Designing a nanobody against ribosomal protein L29

The target is 50S ribosomal protein L29 from Eubacteriales, a component of the large ribosomal subunit.

Target sequence: MADYHSLSKSELQEKLKEQQDLLEEVTEERMIILGQENLHLSSKLVTKYQDELNEIKENISKIEKLLEIIE

Starting nanobody sequence: QVQLVESGGGLVQAGGSLRLSCAASGRTSSIFRMGWFRQAPGKERDIVAAIFRVFGSIYYADSVKGRFTISRDNAKNTVYLQMNSLKPEDTAVYYCNARVNGEGSSGSYDSWGQGTQVTVSS

Here is the predicted structure of the unmutated complex.
Amino acid sequence: MADYHSLSKSELQEKLKEQQDLLEEVTEERMIILGQENLHLSSKLVTKYQDELNEIKENISKIEKLLEIIE
Amino acid sequence: QVQLVESGGGLVQAGGSLRLSCAASGRTSSIFRMGWFRQAPGKERDIVAAIFRVFGSIYYADSVKGRFTISRDNAKNTVYLQMNSLKPEDTAVYYCNARVNGEGSSGSYDSWGQGTQVTVSS
């Protein structure tokens, strides 16, 4: 969400850890919530998890690219 | 580290109710899921109910839906399991669980309470 371009290396590393944690949290929640054998789960719920996971992965990619540039 | 202290188990007649409590201490800001598992003799430990941090989602096993309610008191870092309409099949050791973010590059890990016995007599 924040503009990562203005962050220091240590701030970027902290943000990366936060996003990596969030990725794991949302992934585990999705597995448990959608792993029910009932196939009547709404398409909105499935889309919610996919969109959140995609956003987190995009954030991680942005931070990693910036960390590669900073020396 | 995260420490979990359970209470509230016991012996109850079928149709009765019990309320389990689990207080967390230590690295509580790193907990992203709290919940209850149970293990009956000769069976694997199975999830009963869980509450998640990010969206506040709640999961119930099909066998307990409508009878059990999980809730959380964030100020006390405590999770509760209200168990109503208890059946003999609910007899098990109930374990509190916390799923915790790892430090540094370490992955997430589970922290467990010591378990509390729930016995439902017919």

The site is mostly helical and rich in acidic residues, including the target's Asp21, Glu24, Glu25, Glu28, Glu29 and Glu52. Around them lie hydrophobic residues such as Leu22, Val26, Ile32 and Ile33. The nanobody meets this surface with its three binding loops, CDR1, CDR2 and CDR3, and its residues are numbered sequentially along the chain.

All structures and outcomes here are computed predictions, unverified by experiment. Each trial mutates the parent, the best nanobody so far, beginning with the starting sequence.

Problem: Is mutating arginine 99 to histidine and asparagine 101 to glutamate favourable or unfavourable for binding?

Solution: Strongly unfavourable, by prediction, so the parent stays. In its CDR3, Arg99 forms a salt bridge with the target's Glu28, while Asn101 rests on Asp21 and hydrogen-bonds to Glu25. The variant has no reliable placement on the target. Losing a positive charge and adding a negative one probably suits this acidic surface poorly.

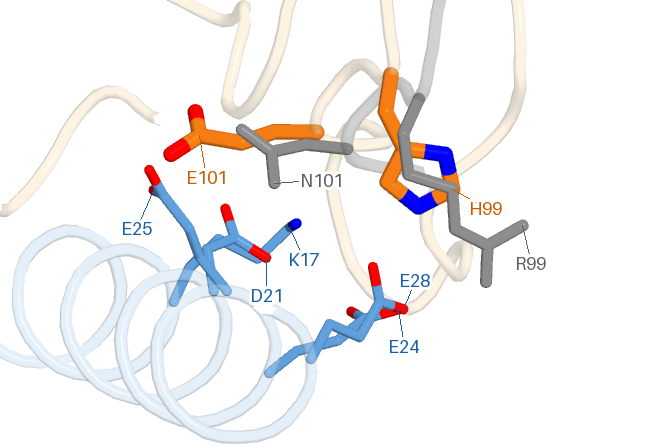
Arginine 99 to histidine and asparagine 101 to glutamate, with old side chains gray, new ones orange, and target residues including Asp21, Glu25 and Glu28 blue. Dashes in these pictures mark polar contacts in a single prediction; the description keeps to bonds found in a majority of the models.

Problem: With arginine 33 changed to tryptophan and serine 57 to lysine, how does binding compare with the parent's?

Solution: It is predicted to be far weaker, and both mutations are dropped. Arg33 in CDR1 pairs with the target's Glu28 and touches Ile32; Ser57 in CDR2 hydrogen-bonds to Glu29 and lies against Ile33. No dependable binding position emerges for the variant. Tryptophan cannot form the salt bridge and lysine may crowd serine's place, but their effects cannot be separated.

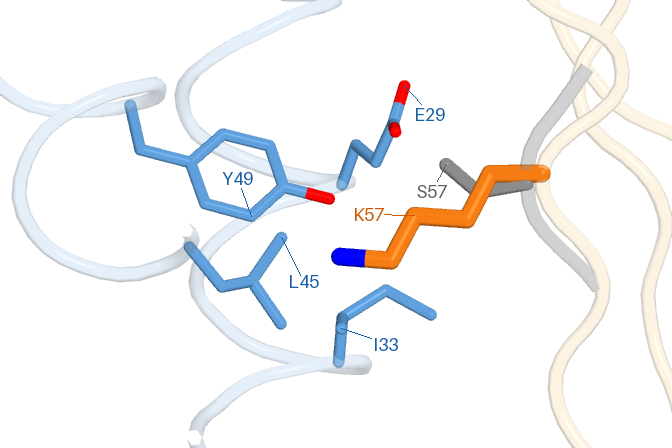
Serine 57 to lysine near the target's Glu29, Ile33 and Tyr49, with the variant laid onto the parent's pose.

Problem: Does mutating arginine 33 to glutamate diminish binding?

Solution: Yes, predicted binding falls sharply, and Arg33 stays. The variant cannot be placed with confidence. A side chain that attracts the target's Glu28 gives way to one that should repel it, suggesting that this charge pairing matters.

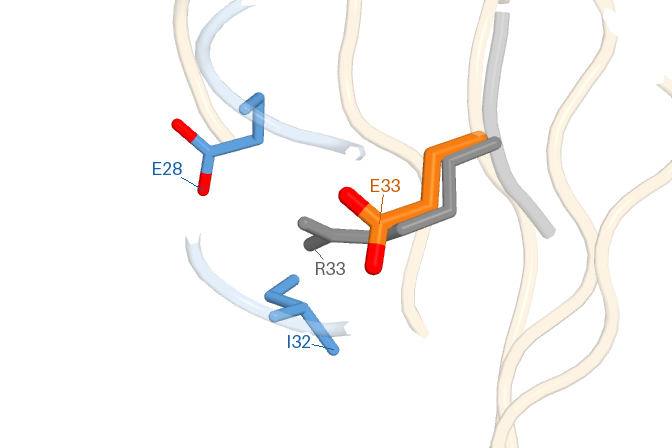
Arginine 33 to glutamate beside the target's Glu28 and Ile32.

Problem: Is changing asparagine 101 to threonine and glycine 102 to alanine favourable or unfavourable?

Solution: It is computed to be very unfavourable, and neither is kept. In the parent, Asn101 hydrogen-bonds to the target's Glu25, and the Gly102 backbone to Lys17. The variant finds no convincing fit. Threonine may be too short, or alanine may restrict a bend that glycine allows.

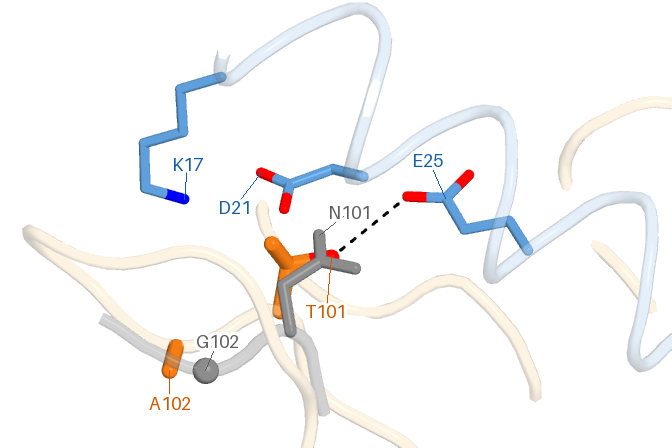
Asparagine 101 to threonine and glycine 102 to alanine near the target's Lys17, Asp21 and Glu25.

Problem: How does the phenylalanine 55 to leucine variant bind compared with the parent?

Solution: More weakly in the model, so it is set aside. Phe55 in CDR2 lies against the target's Glu29, Lys48, Tyr49 and Glu52, whereas leucine retains only Glu29. The nanobody's Asn101 also loses its hydrogen bond to Glu25. Leucine seems to give up contact without offering anything in return.

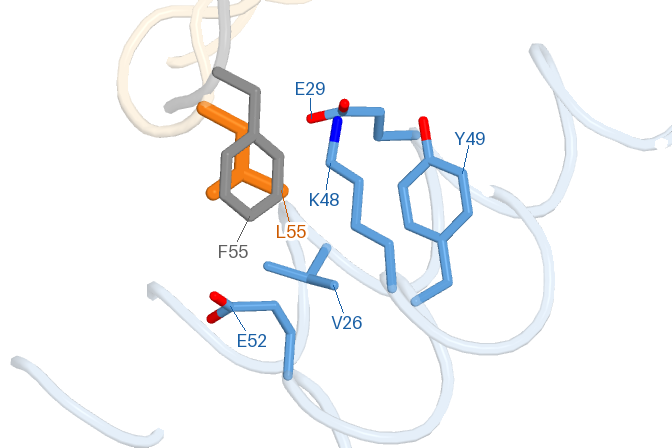
Phenylalanine 55 to leucine among the target's Glu29, Lys48, Tyr49 and Glu52.

Problem: Is binding diminished when asparagine 101 and glutamate 103 both become arginine?

Solution: Yes, predicted binding is diminished, and the parent stands. Arg101 replaces a hydrogen bond with salt bridges to the target's Asp21 and Glu25. However, position 103 goes from grazing Lys17 to no lasting contact, and the nanobody's Gly102 loses its backbone bond to Lys17. The added charge pairs may come at the cost of CDR3's fit.

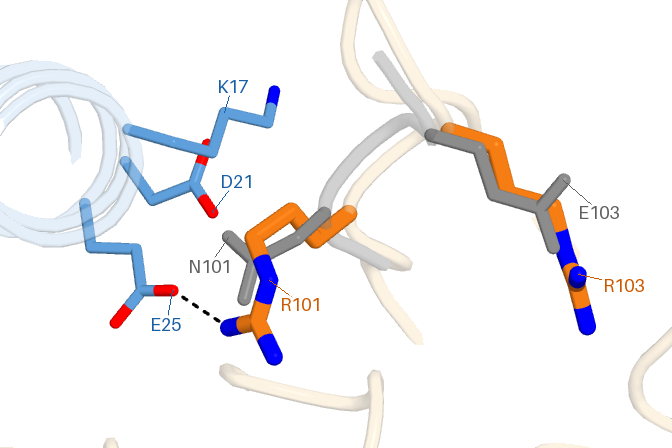
Asparagine 101 to arginine and glutamate 103 to arginine near the target's Lys17, Asp21 and Glu25.

Problem: Are valine 54 to tyrosine and serine 108 to valine, together, favourable or unfavourable?

Solution: Unfavourable, the model suggests, so both are discarded. Val54 in CDR2 touches the target's Leu22, Glu25 and Val26; tyrosine trades the Glu25 contact for a hydrogen bond to Glu52. In CDR3, Ser108 hydrogen-bonds to Glu24 through backbone and side chain, while valine merely leans on it. That loss may outweigh the new bond.

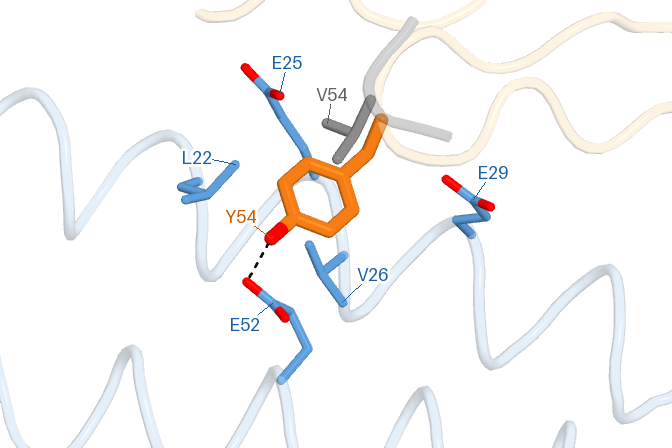
Valine 54 to tyrosine near the target's Leu22, Val26 and Glu52.

Problem: How does mutating tyrosine 59 to methionine affect binding relative to the parent?

Solution: Binding is expected to weaken, and Tyr59 remains. Both side chains at this CDR2 position touch the target's Ile32 and Gln36, so those contacts do not explain the drop. The nanobody's framework residue Asp62 also comes near the like-charged Glu37, with uncertain effect.

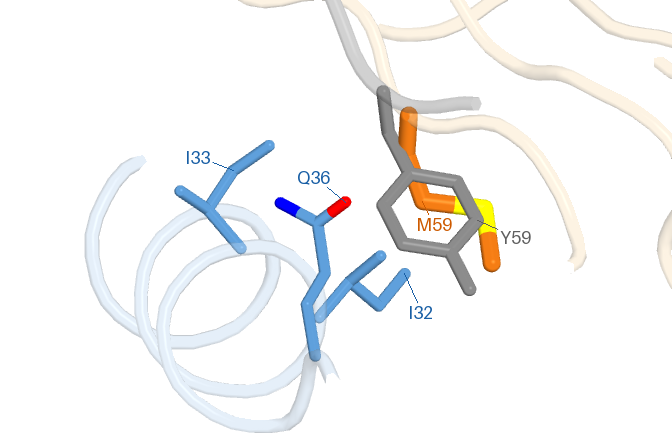
Tyrosine 59 to methionine beside the target's Ile32, Ile33 and Gln36.

Problem: Does changing phenylalanine 55 to asparagine diminish binding?

Solution: No; predicted binding is enhanced, and this variant becomes the parent. Asparagine gives up the ring's contacts with the target's Lys48 and Tyr49, but hydrogen-bonds to both Glu29 and Glu52. Its amide can donate bonds that neither phenylalanine nor leucine can, which probably explains its advantage.

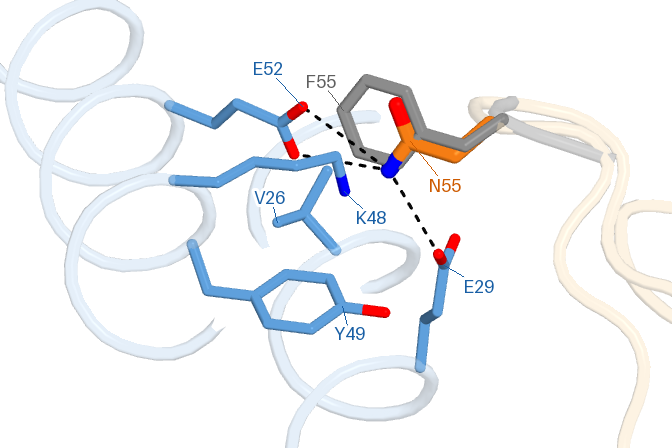
Phenylalanine 55 to asparagine near the target's Glu29, Tyr49 and Glu52.

Problem: Is mutating valine 54 to leucine and serine 108 to alanine favourable or unfavourable?

Solution: Favourable, by prediction, and both join Asn55 in the new parent. Leu54 only brushes the target's Leu22, Glu25, Val26, Glu29 and Glu52, where valine sits firmly against the first three. Ala108 loses serine's side-chain bond to Glu24 but keeps the backbone one. These contacts do not explain the gain, and neither mutation can be credited alone.

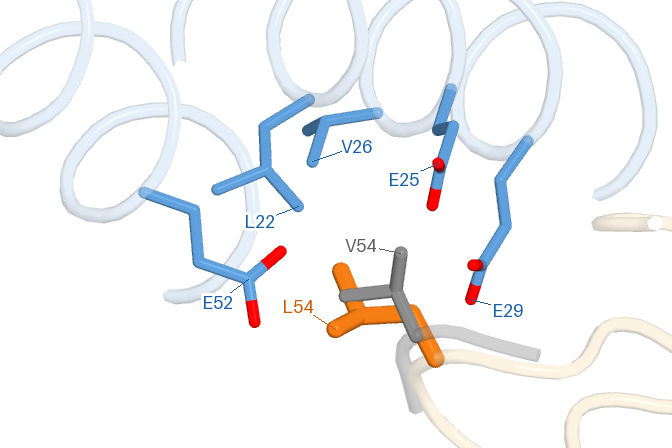
Valine 54 to leucine among the target's Leu22, Glu25, Val26, Glu29 and Glu52.

Problem: With phenylalanine 32 changed to leucine and asparagine 55 to proline, how does the variant bind compared with the parent?

Solution: Far more weakly in the model, so neither carries forward. Phe32 in CDR1 covers the target's Glu25 and Glu28, but leucine reaches only Glu25. Pro55 loses both of asparagine's hydrogen bonds and just grazes Leu45. The nanobody shifts: its Arg53 switches from Glu25 to Glu52, and its Ser57 no longer bonds to Glu29. Proline may reshape CDR2, though Leu32 could contribute too.

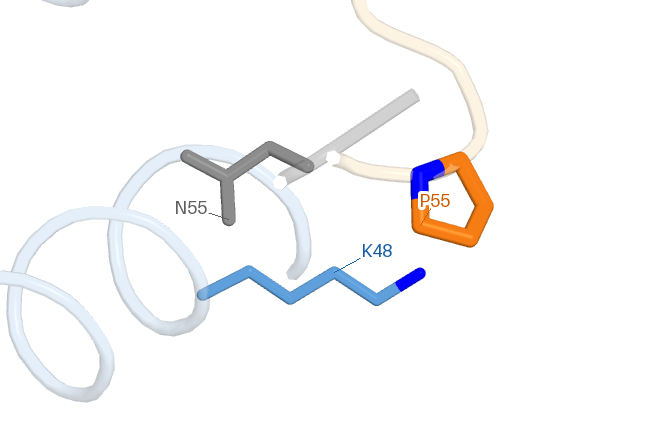
Asparagine 55 to proline with the target's Lys48, the parent laid onto the new pose.

Problem: Is binding diminished by phenylalanine 32 to leucine together with arginine 53 to glycine?

Solution: Yes, greatly, according to the prediction, and the parent is retained. The variant has no trustworthy position on the target. The parent's Phe32 ring and its Arg53 salt bridge from CDR2 both engage the target's Glu25, so removing them together probably leaves that residue poorly held.

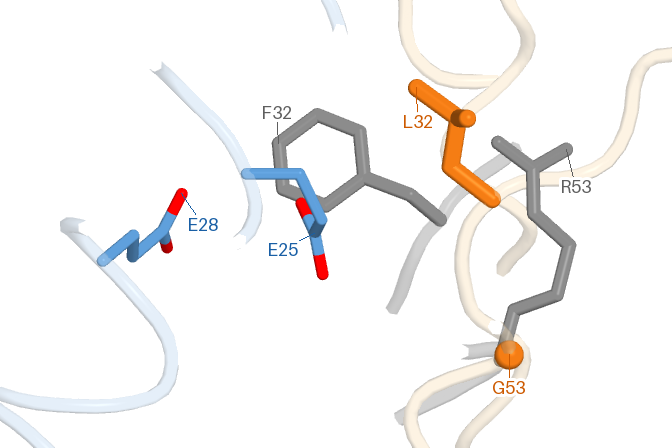
Phenylalanine 32 to leucine and arginine 53 to glycine beside the target's Glu25 and Glu28.

Problem: Is pairing phenylalanine 32 to leucine with asparagine 101 to arginine favourable or unfavourable?

Solution: It is modelled as highly unfavourable and is not adopted. The parent's Phe32 and Asn101 both contact the target's Glu25, and without them the placement is uncertain. A nearby acid is apparently not enough to make arginine useful at 101, although Leu32 clouds the comparison.

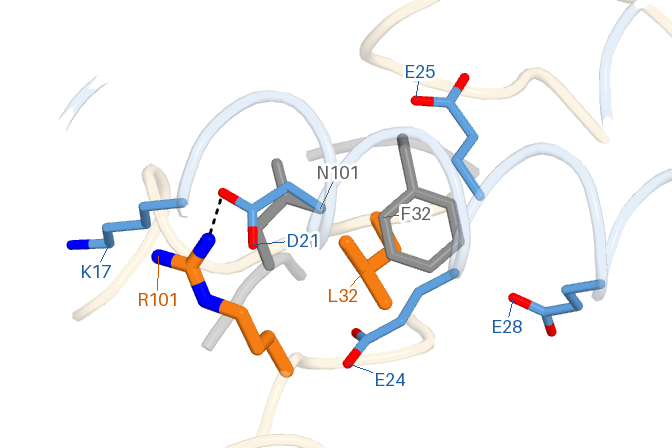
Phenylalanine 32 to leucine and asparagine 101 to arginine near the target's Asp21, Glu25 and Glu28.

Problem: How does binding compare with the parent's when phenylalanine 32 becomes arginine and serine 57 becomes isoleucine?

Solution: It is predicted to be much weaker, leaving the parent unchanged. Arg32 adds salt bridges to the target's Glu24 and Glu28. Ile57 still touches Ile33 but loses the hydrogen bonds that the parent's serine makes to Glu29 and Tyr49. The nanobody's Asn55 gains a bond to Lys48, while its Ala108 loses the one to Glu24. The new interactions seem unable to repay the losses.

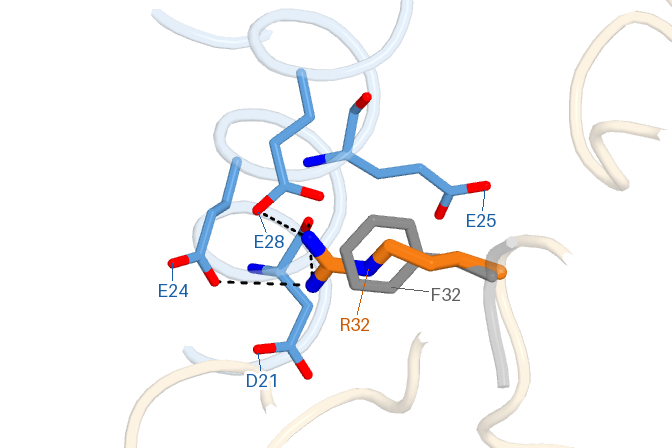
Phenylalanine 32 to arginine near the target's Glu24, Glu25 and Glu28.

Problem: Does asparagine 101 to glutamate, on its own, diminish binding?

Solution: Yes, computed binding drops steeply, and Asn101 stays. In place of a hydrogen bond to the target's Glu25, glutamate puts negative charge beside both Asp21 and Glu25. The nanobody's Arg99 also loses its salt bridge with Glu28, suggesting that repulsion disturbs more of CDR3.

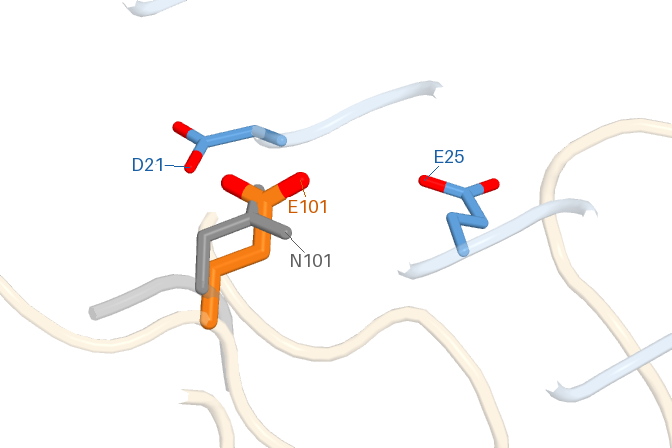
Asparagine 101 to glutamate beside the target's Asp21 and Glu25.

Problem: Is mutating asparagine 55 to isoleucine and tyrosine 59 to glutamate favourable or unfavourable?

Solution: Very unfavourable, by prediction, and the parent is kept. No credible complex emerges. Isoleucine cannot reproduce asparagine's bonds to the target's Glu29 and Glu52, and glutamate replaces a ring resting on Ile32 and Gln36 with a charge. Either could be responsible.

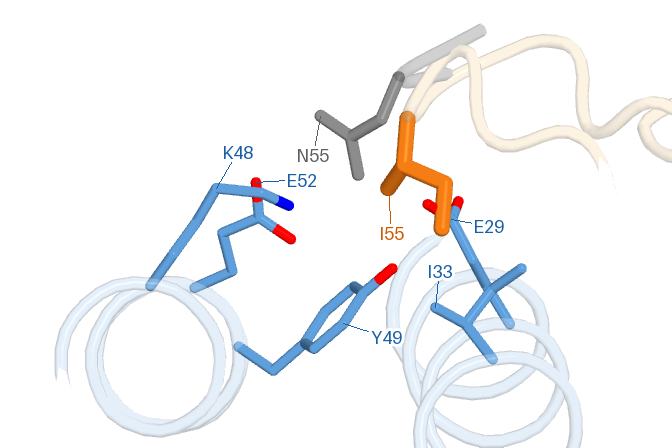
Asparagine 55 to isoleucine near the target's Glu29 and Glu52, with the variant laid onto the parent's pose.

The best design overall carries valine 54 to leucine, phenylalanine 55 to asparagine and serine 108 to alanine. It is predicted to bind far better than the start, with moderate confidence in the modelled interface.

Final nanobody sequence: QVQLVESGGGLVQAGGSLRLSCAASGRTSSIFRMGWFRQAPGKERDIVAAIFRLNGSIYYADSVKGRFTISRDNAKNTVYLQMNSLKPEDTAVYYCNARVNGEGSSGAYDSWGQGTQVTVSS

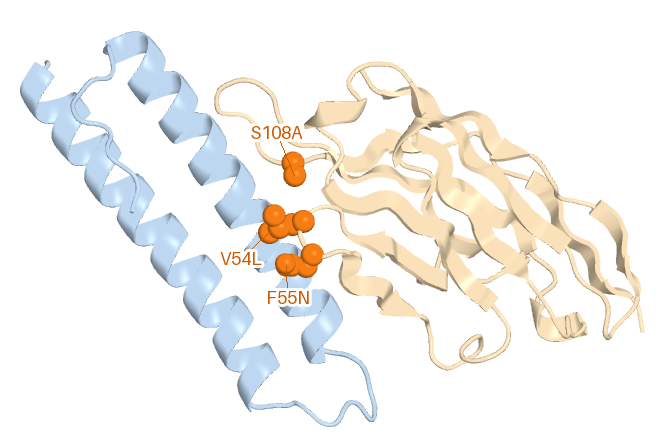
The final complex, with the target pale blue, the nanobody pale orange and the side chains that differ from the start as orange spheres.

For this target, the predictions favour a nanobody that meets the acids with well-placed arginines and small hydrogen-bond donors. Its Arg33 and Arg99 pair with the target's Glu28, and its Arg53 with Glu25. Its Asn55 bridges Glu29 and Glu52, Ser57 bonds to Glu29 and Tyr49, and Asn101 bonds to Glu25. Single mutations give the clearest support for Arg33, Asn55, Tyr59 and Asn101.

The favoured design also keeps aromatic rings: Phe32 over the target's Glu25 and Glu28, Tyr59 on Ile32 and Gln36, and the untested Phe52 on Glu29, Ile32 and Ile33. Its CDR3 backbone holds Lys17 through Gly102 and Gly104, and Glu24 through Ala108, a residue supported only in combination with Leu54.

The predictions argue against acidic side chains at nanobody positions 33 and 101, and against hydrophobic ones at 55. They also caution against adding positive charge simply because the target is acidic, since every variant that introduces arginine or lysine, always alongside another mutation, fares worse in the model.